Interviewer: A phenylalanine juts from a helix in the middle of this site, on a MerR family transcriptional regulator from Frankiaceae.

The target sequence is: MSNTQSIPSAPGAGGEVYQIGDVADKVTLSLRTTRFYAEAGILAAVGEDGTGTPLYDDEAVDRLLLIKKMKPLGFALEEMRALIDLRDEATSADAAPERRAELLERLETWIALGEEKLRSLEEQVRIAESFLGVLHDDAHRARRAAD

The starting minibinder, 70 residues long, is: MSDRKITWAEVQAYMNAFVLAEDDDEEAFQRLIAILRRVVESGDTSGFTPEQWERVKRNYELLLAEELAQ

Computed backbone of the complex, before any changes:
């Protein structure tokens, strides 16, 4: 039984390839969720070990860290995939300048969407604070009535 | 109400609920595997393109393997 010819068999510490369980640990996600993202096309294997088990690199870790940032903003799975695909294409060294400008314009649209979602969260925080203020006032009034 | 057809949009909704739930949320996981099971075991492909159907089958097989590995 031989190791794959293009992938080191060394441990993931200091090496640049990991099995999916190591990826899950690095991003603090369950193995079930991490495997689901892999099947959904979020992760791309960079090779296999000698038994055919997929191996991943730091890009897989970075993609999952991005997903973890998108999740609290309410992005759907297909939006996560779309942004990952856009980022991959926009940073390709082989993209023609006109294509890169087009992809950058699409990224600007994503930035605007993210800013809108951020503003919505900030408003929710303000509403929650106002609600807690009401509860504190109610408690204060109740204490005075008991006196 | 098991008499209505399940479509890709409905499966996507369960997948998104799983993604947006707390990590490793057992209830969200069980709801997702249950809807995938119903679709696959029905054999009714009418709500899916061939590509979507293959994704449903692969997701069901993956999640079932995860459930059994516990």
């Amino acid at each position: 039984m031989s190791n794959t010819q293009s992938i080191p068999s060394a441990p993931g510490a200091g090496g640049e390839v990991y099995q999916i369980g190591d990826v899950a640990d690095k991003v603090t996600l369950s193995l079930r969720t991490t495997r689901f993202y892999a099947e959904a096309g979020i992760l791309a294997a960079v090779g296999e070990d000698g038994t055919g088990t997929p191996l991943y690199d730091d890009e897989a870790v970075d993609r999952l860290l991005l997903i973890k940032k998108m999740k609290p903003l309410g992005f759907a799975l297909e939006e996560m995939r779309a942004l990952i695909d856009l980022r991959d294409e926009a940073t390709s060294a082989d993209a023609a300048p006109e294509r890169r400008a087009e992809l950058l314009e699409r990224l600007e649209t994503w930035i605007a969407l993210g800013e809108e979602k951020l503003r919505s969260l900030e408003e929710q925080v303000r509403i929650a604070e106002s609600f807690l203020g009401v509860l504190h006032d109610d408690a204060h009034r109740a204490r005075r009535a008991a006196d | 109400m098991s008499d209505r057809k399940i479509t890709w949009a409905e499966v996507q909704a369960y997948m998104n609920a799983f993604v947006l739930a707390e990590d490793d949320d057992e209830e969200a996981f069980q709801r997702l595997i249950a809807i995938l099971r119903r679709v696959v075991e029905s054999g009714d492909t009418s709500g899916f393109t061939p590509e979507q159907w293959e994704r449903v089958k692969r997701n069901y097989e993956l999640l079932l393997a995860e459930e059994l590995a516990q």

How do they meet?

Designer: Every structure and outcome here is a computed prediction, with nothing measured. That phenylalanine, target Phe36, touches binder Met15, Phe18, Val19 and Leu32. An acidic binder loop faces target Ser30, Arg32 and Thr33, while the binder's third helix reaches target Arg35 and Glu39.

Interviewer: The first mutation is p.Ile6Pro, at a binder loop residue with no lasting target contact. I need something at least as good as the parent, meaning the best design so far. Does it clear that bar?

Designer: Yes, it is predicted to roughly match the parent, which stays in place on a tie. Proline also makes no lasting contact, so this position probably contributes little.

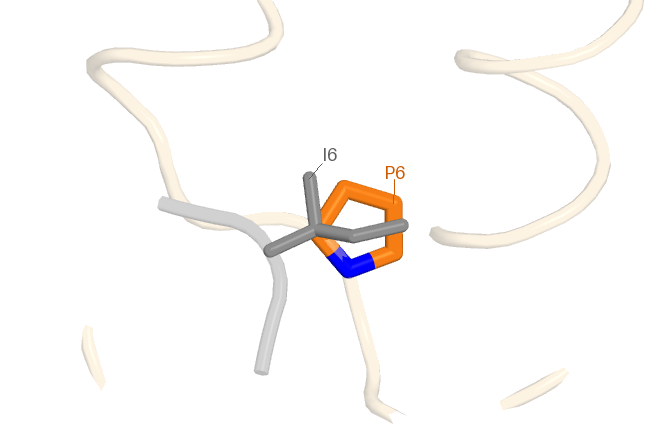
Close-up of p.Ile6Pro, old side chain gray and new orange, with no target residue (otherwise blue) near enough to draw. Dashes in these pictures mark polar contacts in a single prediction; the text follows the consensus of the predictions, so the two can differ.

Interviewer: Binder Val19, in the first helix, nestles among target Phe36, Tyr37, Leu77 and Met80, and its backbone hydrogen-bonds to target Lys71. What does p.Val19Met do to affinity?

Designer: It reduces predicted affinity, and no reliable bound arrangement emerges. The hydrophobic pocket likely fits a compact, branched valine and lacks room for the longer methionine.

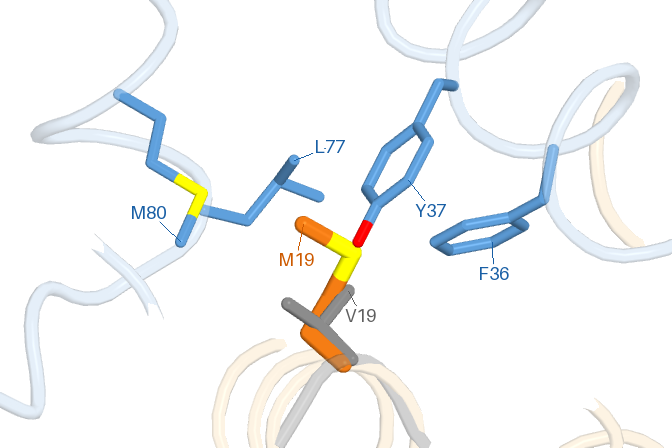
The p.Val19Met site with target Phe36, Tyr37, Leu77 and Met80.

Interviewer: Binder Asn59, in the third helix, only grazes target Phe36 and Glu39. Is complex formation favoured or disfavoured by p.Asn59Thr?

Designer: Favoured, in the prediction, and this mutant becomes the parent. Threonine rests against target Phe36, its methyl group probably suiting the ring better than a polar amide does.

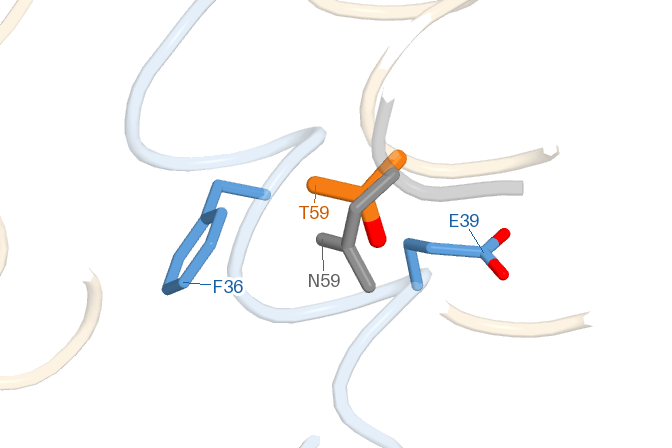
The p.Asn59Thr site with target Phe36 and Glu39.

Interviewer: Binder Leu20 ends the first helix, against target Gly74. Should p.Leu20Gln be considered a downgrade?

Designer: No, a predicted upgrade, and it is carried forward. Glutamine hydrogen-bonds to the backbone of target Phe75, suggesting that this exposed loop rewards a polar partner. Binder Asp24 also regains contacts with target Ser30 and Arg32 that lapse in the previous step.

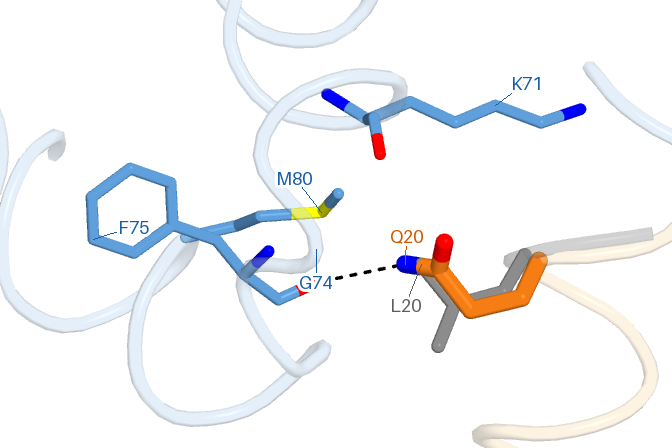
The p.Leu20Gln site with target Lys71, Gly74, Phe75 and Met80.

Interviewer: Binder Leu32, in the second helix, leans on target Phe36. Does p.Leu32Thr at least equal the parent?

Designer: No, it is predicted to fall far short. Threonine keeps no steady hold on the target. Being shorter, more polar and less suited to helices, it may also weaken the binder's own packing.

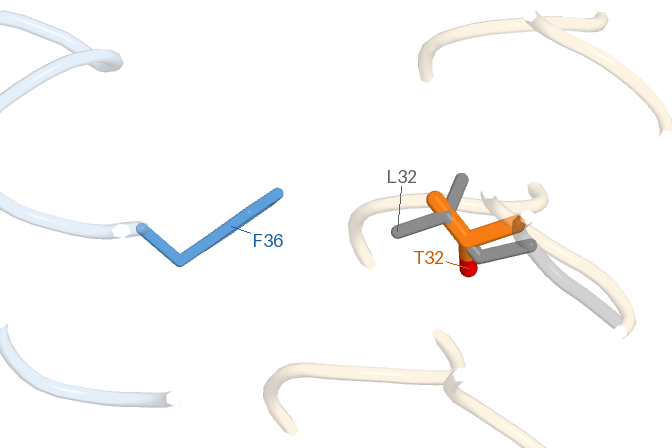
The p.Leu32Thr site with target Phe36.

Interviewer: Binder Thr59 also sits against target Phe36. How does the reversion p.Thr59Asn affect affinity?

Designer: It lowers computed affinity. Asparagine again merely brushes target Phe36 and Glu39, which supports the idea that threonine helps by packing against the ring.

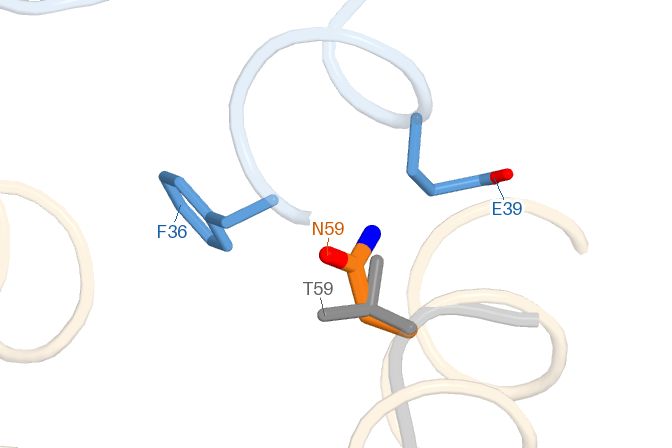
The p.Thr59Asn site with target Phe36 and Glu39.

Interviewer: Binder Glu66, in the third helix, touches target Arg32 and forms a salt bridge with target Arg35. Does p.Glu66Lys favour or disfavour the complex?

Designer: It strongly disfavours the modelled complex. Lysine still touches target Arg35, but puts positive charge beside positive charge, so repulsion likely replaces attraction.

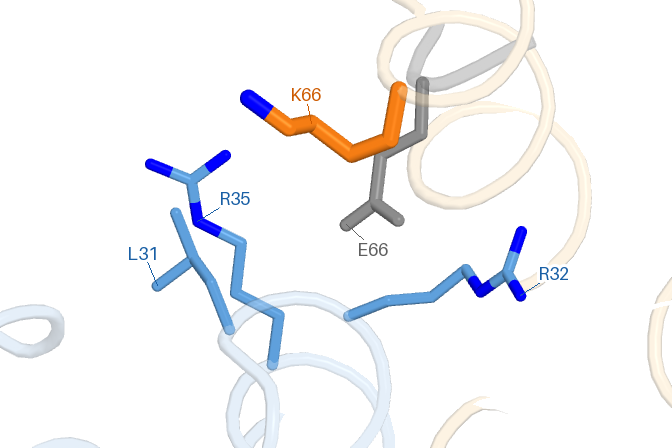
The p.Glu66Lys site with target Leu31, Arg32 and Arg35.

Interviewer: Binder Gln20 hydrogen-bonds to the backbone of target Phe75. Is p.Gln20Met a step down?

Designer: Yes, a predicted step down. Methionine lies against target Gly74, as leucine does, and binder Leu32 loses touch with target Phe36. Neither hydrophobic side chain can donate glutamine's hydrogen bond, which plausibly explains why both trail it.

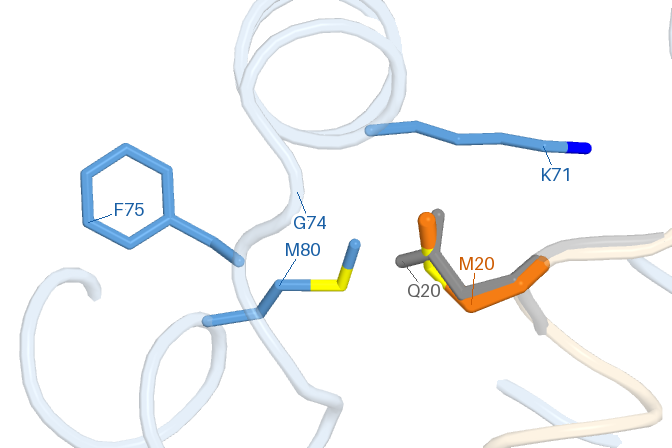
The p.Gln20Met site with target Lys71, Gly74, Phe75 and Met80.

Interviewer: Binder Asp24, in the acidic loop, touches target Ser30 and holds target Arg32 through a salt bridge and a backbone hydrogen bond. Does p.Asp24Gly meet the parent's standard?

Designer: Yes, it about matches it in the prediction, so the parent stays. Glycine hardly reaches target Arg32. The lost contacts seem dispensable, perhaps because binder Glu26 also pairs with that arginine.

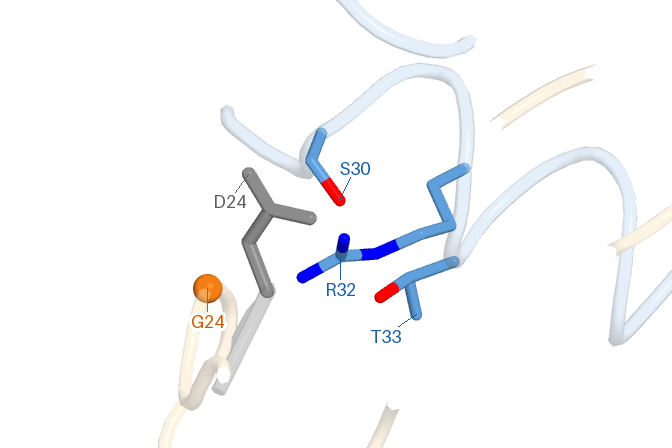
The p.Asp24Gly site with target Ser30, Arg32 and Thr33.

Interviewer: Take p.Phe18Tyr, p.Asp25Asn, p.Arg58Lys and p.Leu62Trp together. Binder Phe18, in the first helix, touches target Phe36, and loop residue Asp25 skims target Arg32. In the third helix, Arg58 pairs with target Glu39, and Leu62 touches target Arg35 and Glu39. What happens to affinity?

Designer: It is predicted to drop. The tyrosine and asparagine keep their predecessors' contacts, but lysine loses the salt bridge. Tryptophan reaches target Phe36, while binder Thr59 loses that contact. The missing bridge or crowding at the ring could be responsible, though no mutation is isolated.

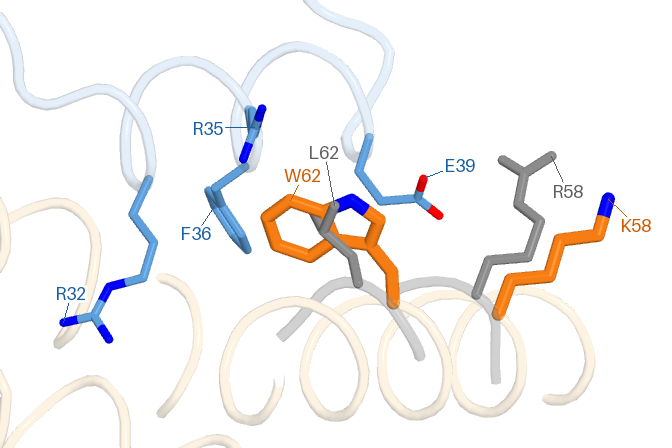
The p.Leu62Trp and p.Arg58Lys sites with target Arg32, Arg35, Phe36 and Glu39.

Interviewer: Back at binder Asp24, beside target Ser30 and Arg32, is association favoured or disfavoured by p.Asp24Tyr?

Designer: Heavily disfavoured, by the prediction. Tyrosine touches both residues and hydrogen-bonds to the arginine, but binder Val19 loses target Leu77 and Met80, and binder Asp23 loses target Leu29. Since glycine is tolerated, bulk that shifts the binder is a likelier cause than lost charge.

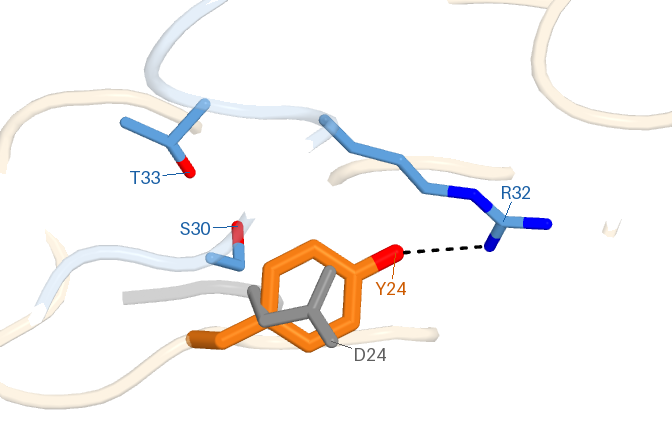
The p.Asp24Tyr site with target Ser30, Arg32 and Thr33.

Interviewer: In the same loop, binder Asp23 touches target Leu29 and hydrogen-bonds to target Ser30 and Thr33, including the serine's backbone. Should p.Asp23Ile count as a downgrade?

Designer: Yes, a large predicted downgrade, with no dependable placement on the target. Aspartate appears to cap the start of a target helix, accepting hydrogen bonds that an isoleucine side chain cannot.

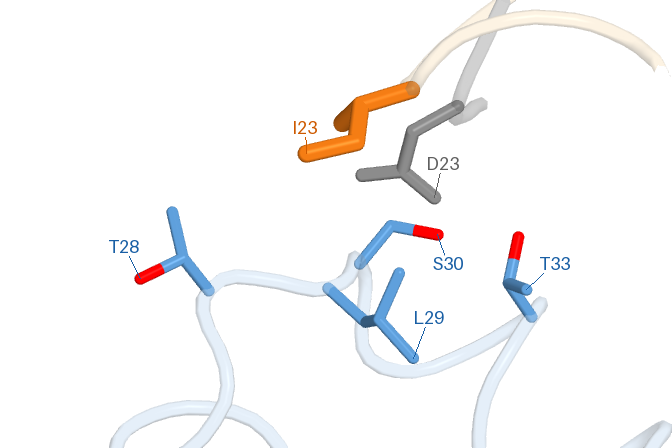
The p.Asp23Ile site with target Thr28, Leu29, Ser30 and Thr33.

Interviewer: Binder Asp25 only skims target Arg32. Is p.Asp25Met at least as good as the parent?

Designer: No, its predicted binding is far poorer, and its position on the target is uncertain. The contacts do not explain this, though the aspartate may help shape the loop.

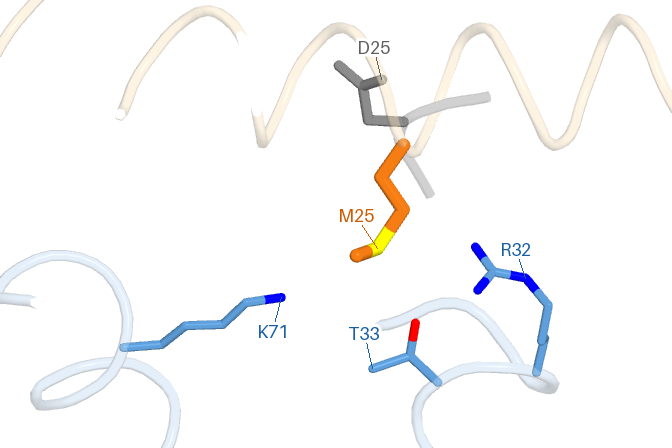
The p.Asp25Met site with target Arg32, Thr33 and Lys71.

Interviewer: Another mutant combines p.Gln12His, p.Phe18Leu, p.Asp23Leu and p.Glu26Gln. In the binder's first helix, Gln12 grazes target Glu78 and Phe18 touches target Phe36. Binder Asp23 bonds to target Ser30 and Thr33, and Glu26, in the second helix, pairs with target Arg32. What does this do to affinity?

Designer: It sharply reduces predicted affinity, leaving no trustworthy complex. Losing binder Asp23 could be enough, given the isoleucine result, but the other mutations may contribute.

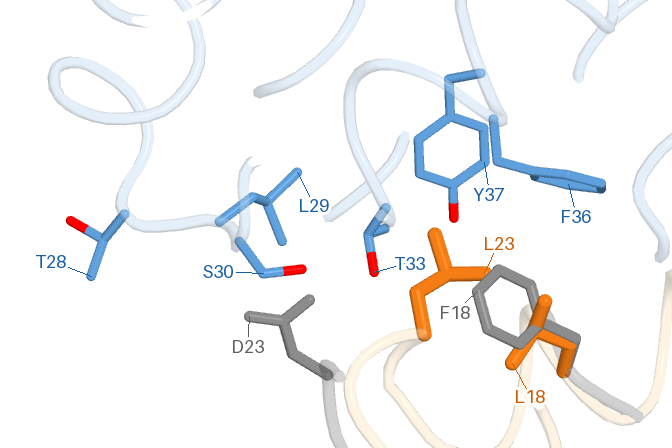
The p.Asp23Leu and p.Phe18Leu sites, laid onto the parent's pose, with target Leu29, Ser30, Thr33, Phe36 and Tyr37.

Interviewer: Does p.Asp25Leu, at the binder aspartate that just brushes target Arg32, favour or disfavour complex formation?

Designer: It is predicted to disfavour it greatly, again without a reliable arrangement. Two hydrophobic replacements fare alike, suggesting that the loop needs a polar or turn-forming residue here.

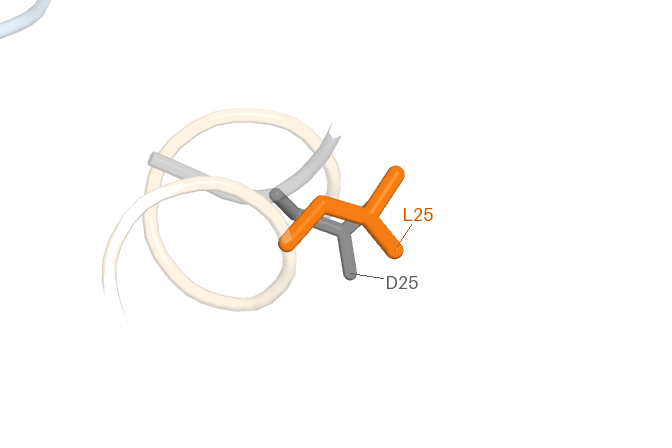
The p.Asp25Leu site, with no target residue near enough to draw.

Interviewer: Consider p.Ser2Asn, p.Ile6Pro, p.Arg55Glu and p.Glu66Asp. Binder loop residues Ser2 and Ile6 have no lasting target contacts. In the third helix, Arg55 lies near the like charge of target Arg81, and Glu66 pairs with target Arg35. Is this a downgrade?

Designer: No, essentially a lateral move in predicted binding, and the parent stays. Binder Glu55 forms a salt bridge with target Arg81, and binder Asp66 pairs with target Arg32. Better charge pairing brings no net gain, possibly because other changes offset it.

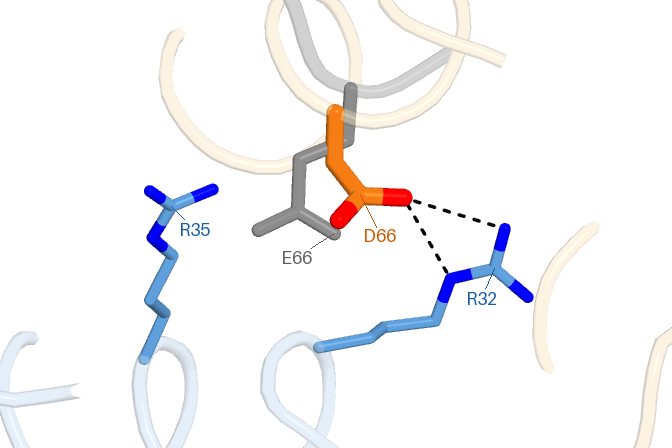
The p.Glu66Asp site with target Arg32 and Arg35.

Interviewer: Now take p.Phe18Leu, p.Asp23Glu, p.Asp24Ser and p.Glu66Tyr. In the parent, the phenylalanine touches target Phe36, the aspartates engage target Leu29, Ser30, Arg32 and Thr33, and the glutamate pairs with target Arg35. Does this mutant clear the bar?

Designer: No, it is predicted to miss by a wide margin. Leucine still meets target Phe36. Binder Glu23 bonds to target Ser30 and Thr33 but loses the bond to the backbone, binder Ser24 has no lasting contact, and binder Tyr66 touches target Arg32 without a salt bridge. A looser loop fit and lost charge pairing may share the blame.

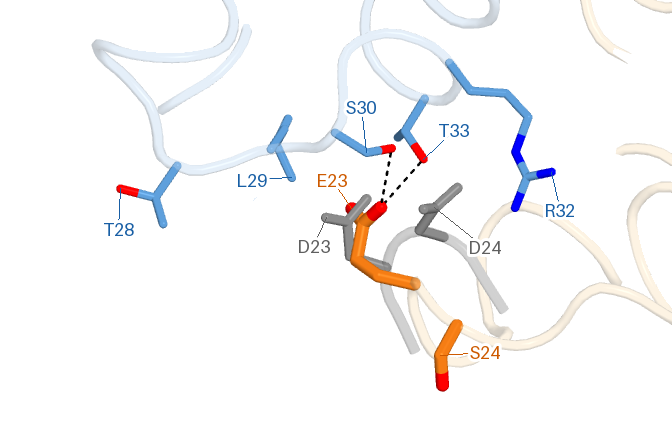
The p.Asp23Glu and p.Asp24Ser sites with target Leu29, Ser30, Arg32 and Thr33.

Interviewer: What do p.Glu22Pro, p.Val39Ala, p.Leu63Phe and p.Glu66Asp together do to affinity? Binder loop residue Glu22 grazes target Lys71. Val39 and Leu63, in the binder's second and third helices, lack steady target contacts, while Glu66 touches target Arg32 and pairs with target Arg35.

Designer: They raise predicted affinity, and this mutant becomes the parent. Binder Phe63 lies against target Arg32 and Phe36, binder Asp66 pairs with that arginine, and binder Phe18 also reaches it. The proline and alanine add no contacts, and some others lapse, including binder Leu32 against target Phe36. The new ring is a plausible contributor, since aromatics pack well against both arginine and phenylalanine, and proline may stiffen the loop, but neither effect is isolated.

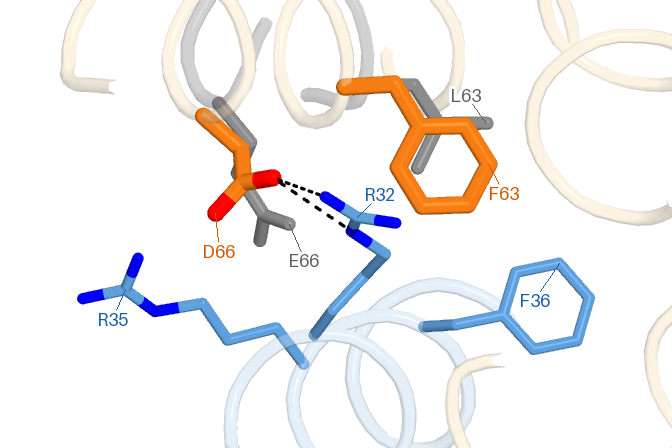
The p.Glu66Asp and p.Leu63Phe sites with target Arg32, Arg35 and Phe36.

Interviewer: Take p.Phe18Trp, p.Gln20Lys, p.Asp23Val and p.Phe29Pro. Binder Phe18 touches target Arg32, Thr33 and Phe36, binder Gln20 bonds to target Phe75, and binder Asp23 to target Ser30 and Thr33. Binder Phe29, in the second helix, rests on target Arg32. Is this a step down?

Designer: Yes, a steep predicted one, with no convincing bound arrangement. Valine cannot make the aspartate's hydrogen bonds and proline may disrupt the helix, but the causes cannot be separated.

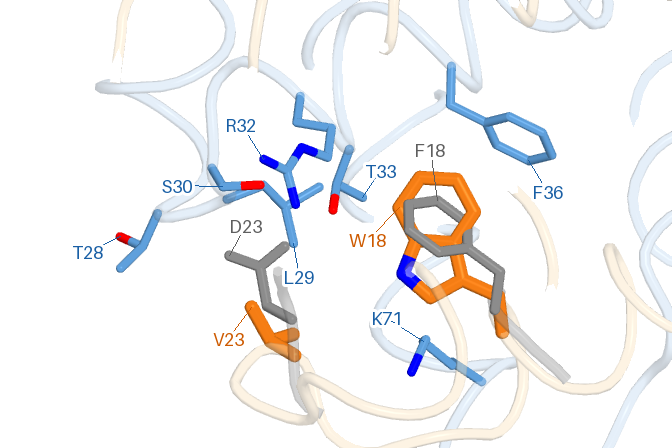
The p.Asp23Val and p.Phe18Trp sites with target Leu29, Ser30, Arg32, Thr33, Phe36 and Lys71.

Interviewer: Which design comes out best overall?

Designer: The one carrying p.Leu20Gln, p.Glu22Pro, p.Val39Ala, p.Asn59Thr, p.Leu63Phe and p.Glu66Asp. Its predicted binding is far better than the starting design's, and its interface is confidently modelled.

Its sequence is: MSDRKITWAEVQAYMNAFVQAPDDDEEAFQRLIAILRRAVESGDTSGFTPEQWERVKRTYELFLADELAQ

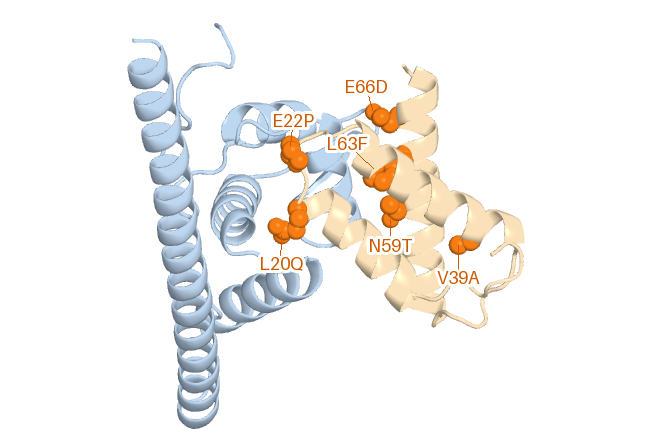
The whole final complex, target pale blue and binder pale orange, with side chains that differ from the start as orange spheres.

Interviewer: What does this target want from a binder?

Designer: The predictions favour nonpolar packing around target Phe36, supplied by binder Met15, Phe18, Thr59 and Phe63, with a compact Val19 in the adjoining pocket. They favour hydrogen bonds at the edges, from binder Gln20 to the backbone of target Phe75 and from binder Asp23 to target Ser30 and Thr33. The better designs also keep an acid at binder position 66, near target Arg32 and Arg35, and binder Arg58 opposite target Glu39.

On the binder, the predictions argue against methionine at 19, hydrophobic residues at 20, 23 or 25, a bulky ring at 24, threonine at 32 and positive charge at 66. Contacts alone can mislead: binder Asp24 can give up its salt bridge at little predicted cost, while Asp25, which scarcely meets the target, is best kept.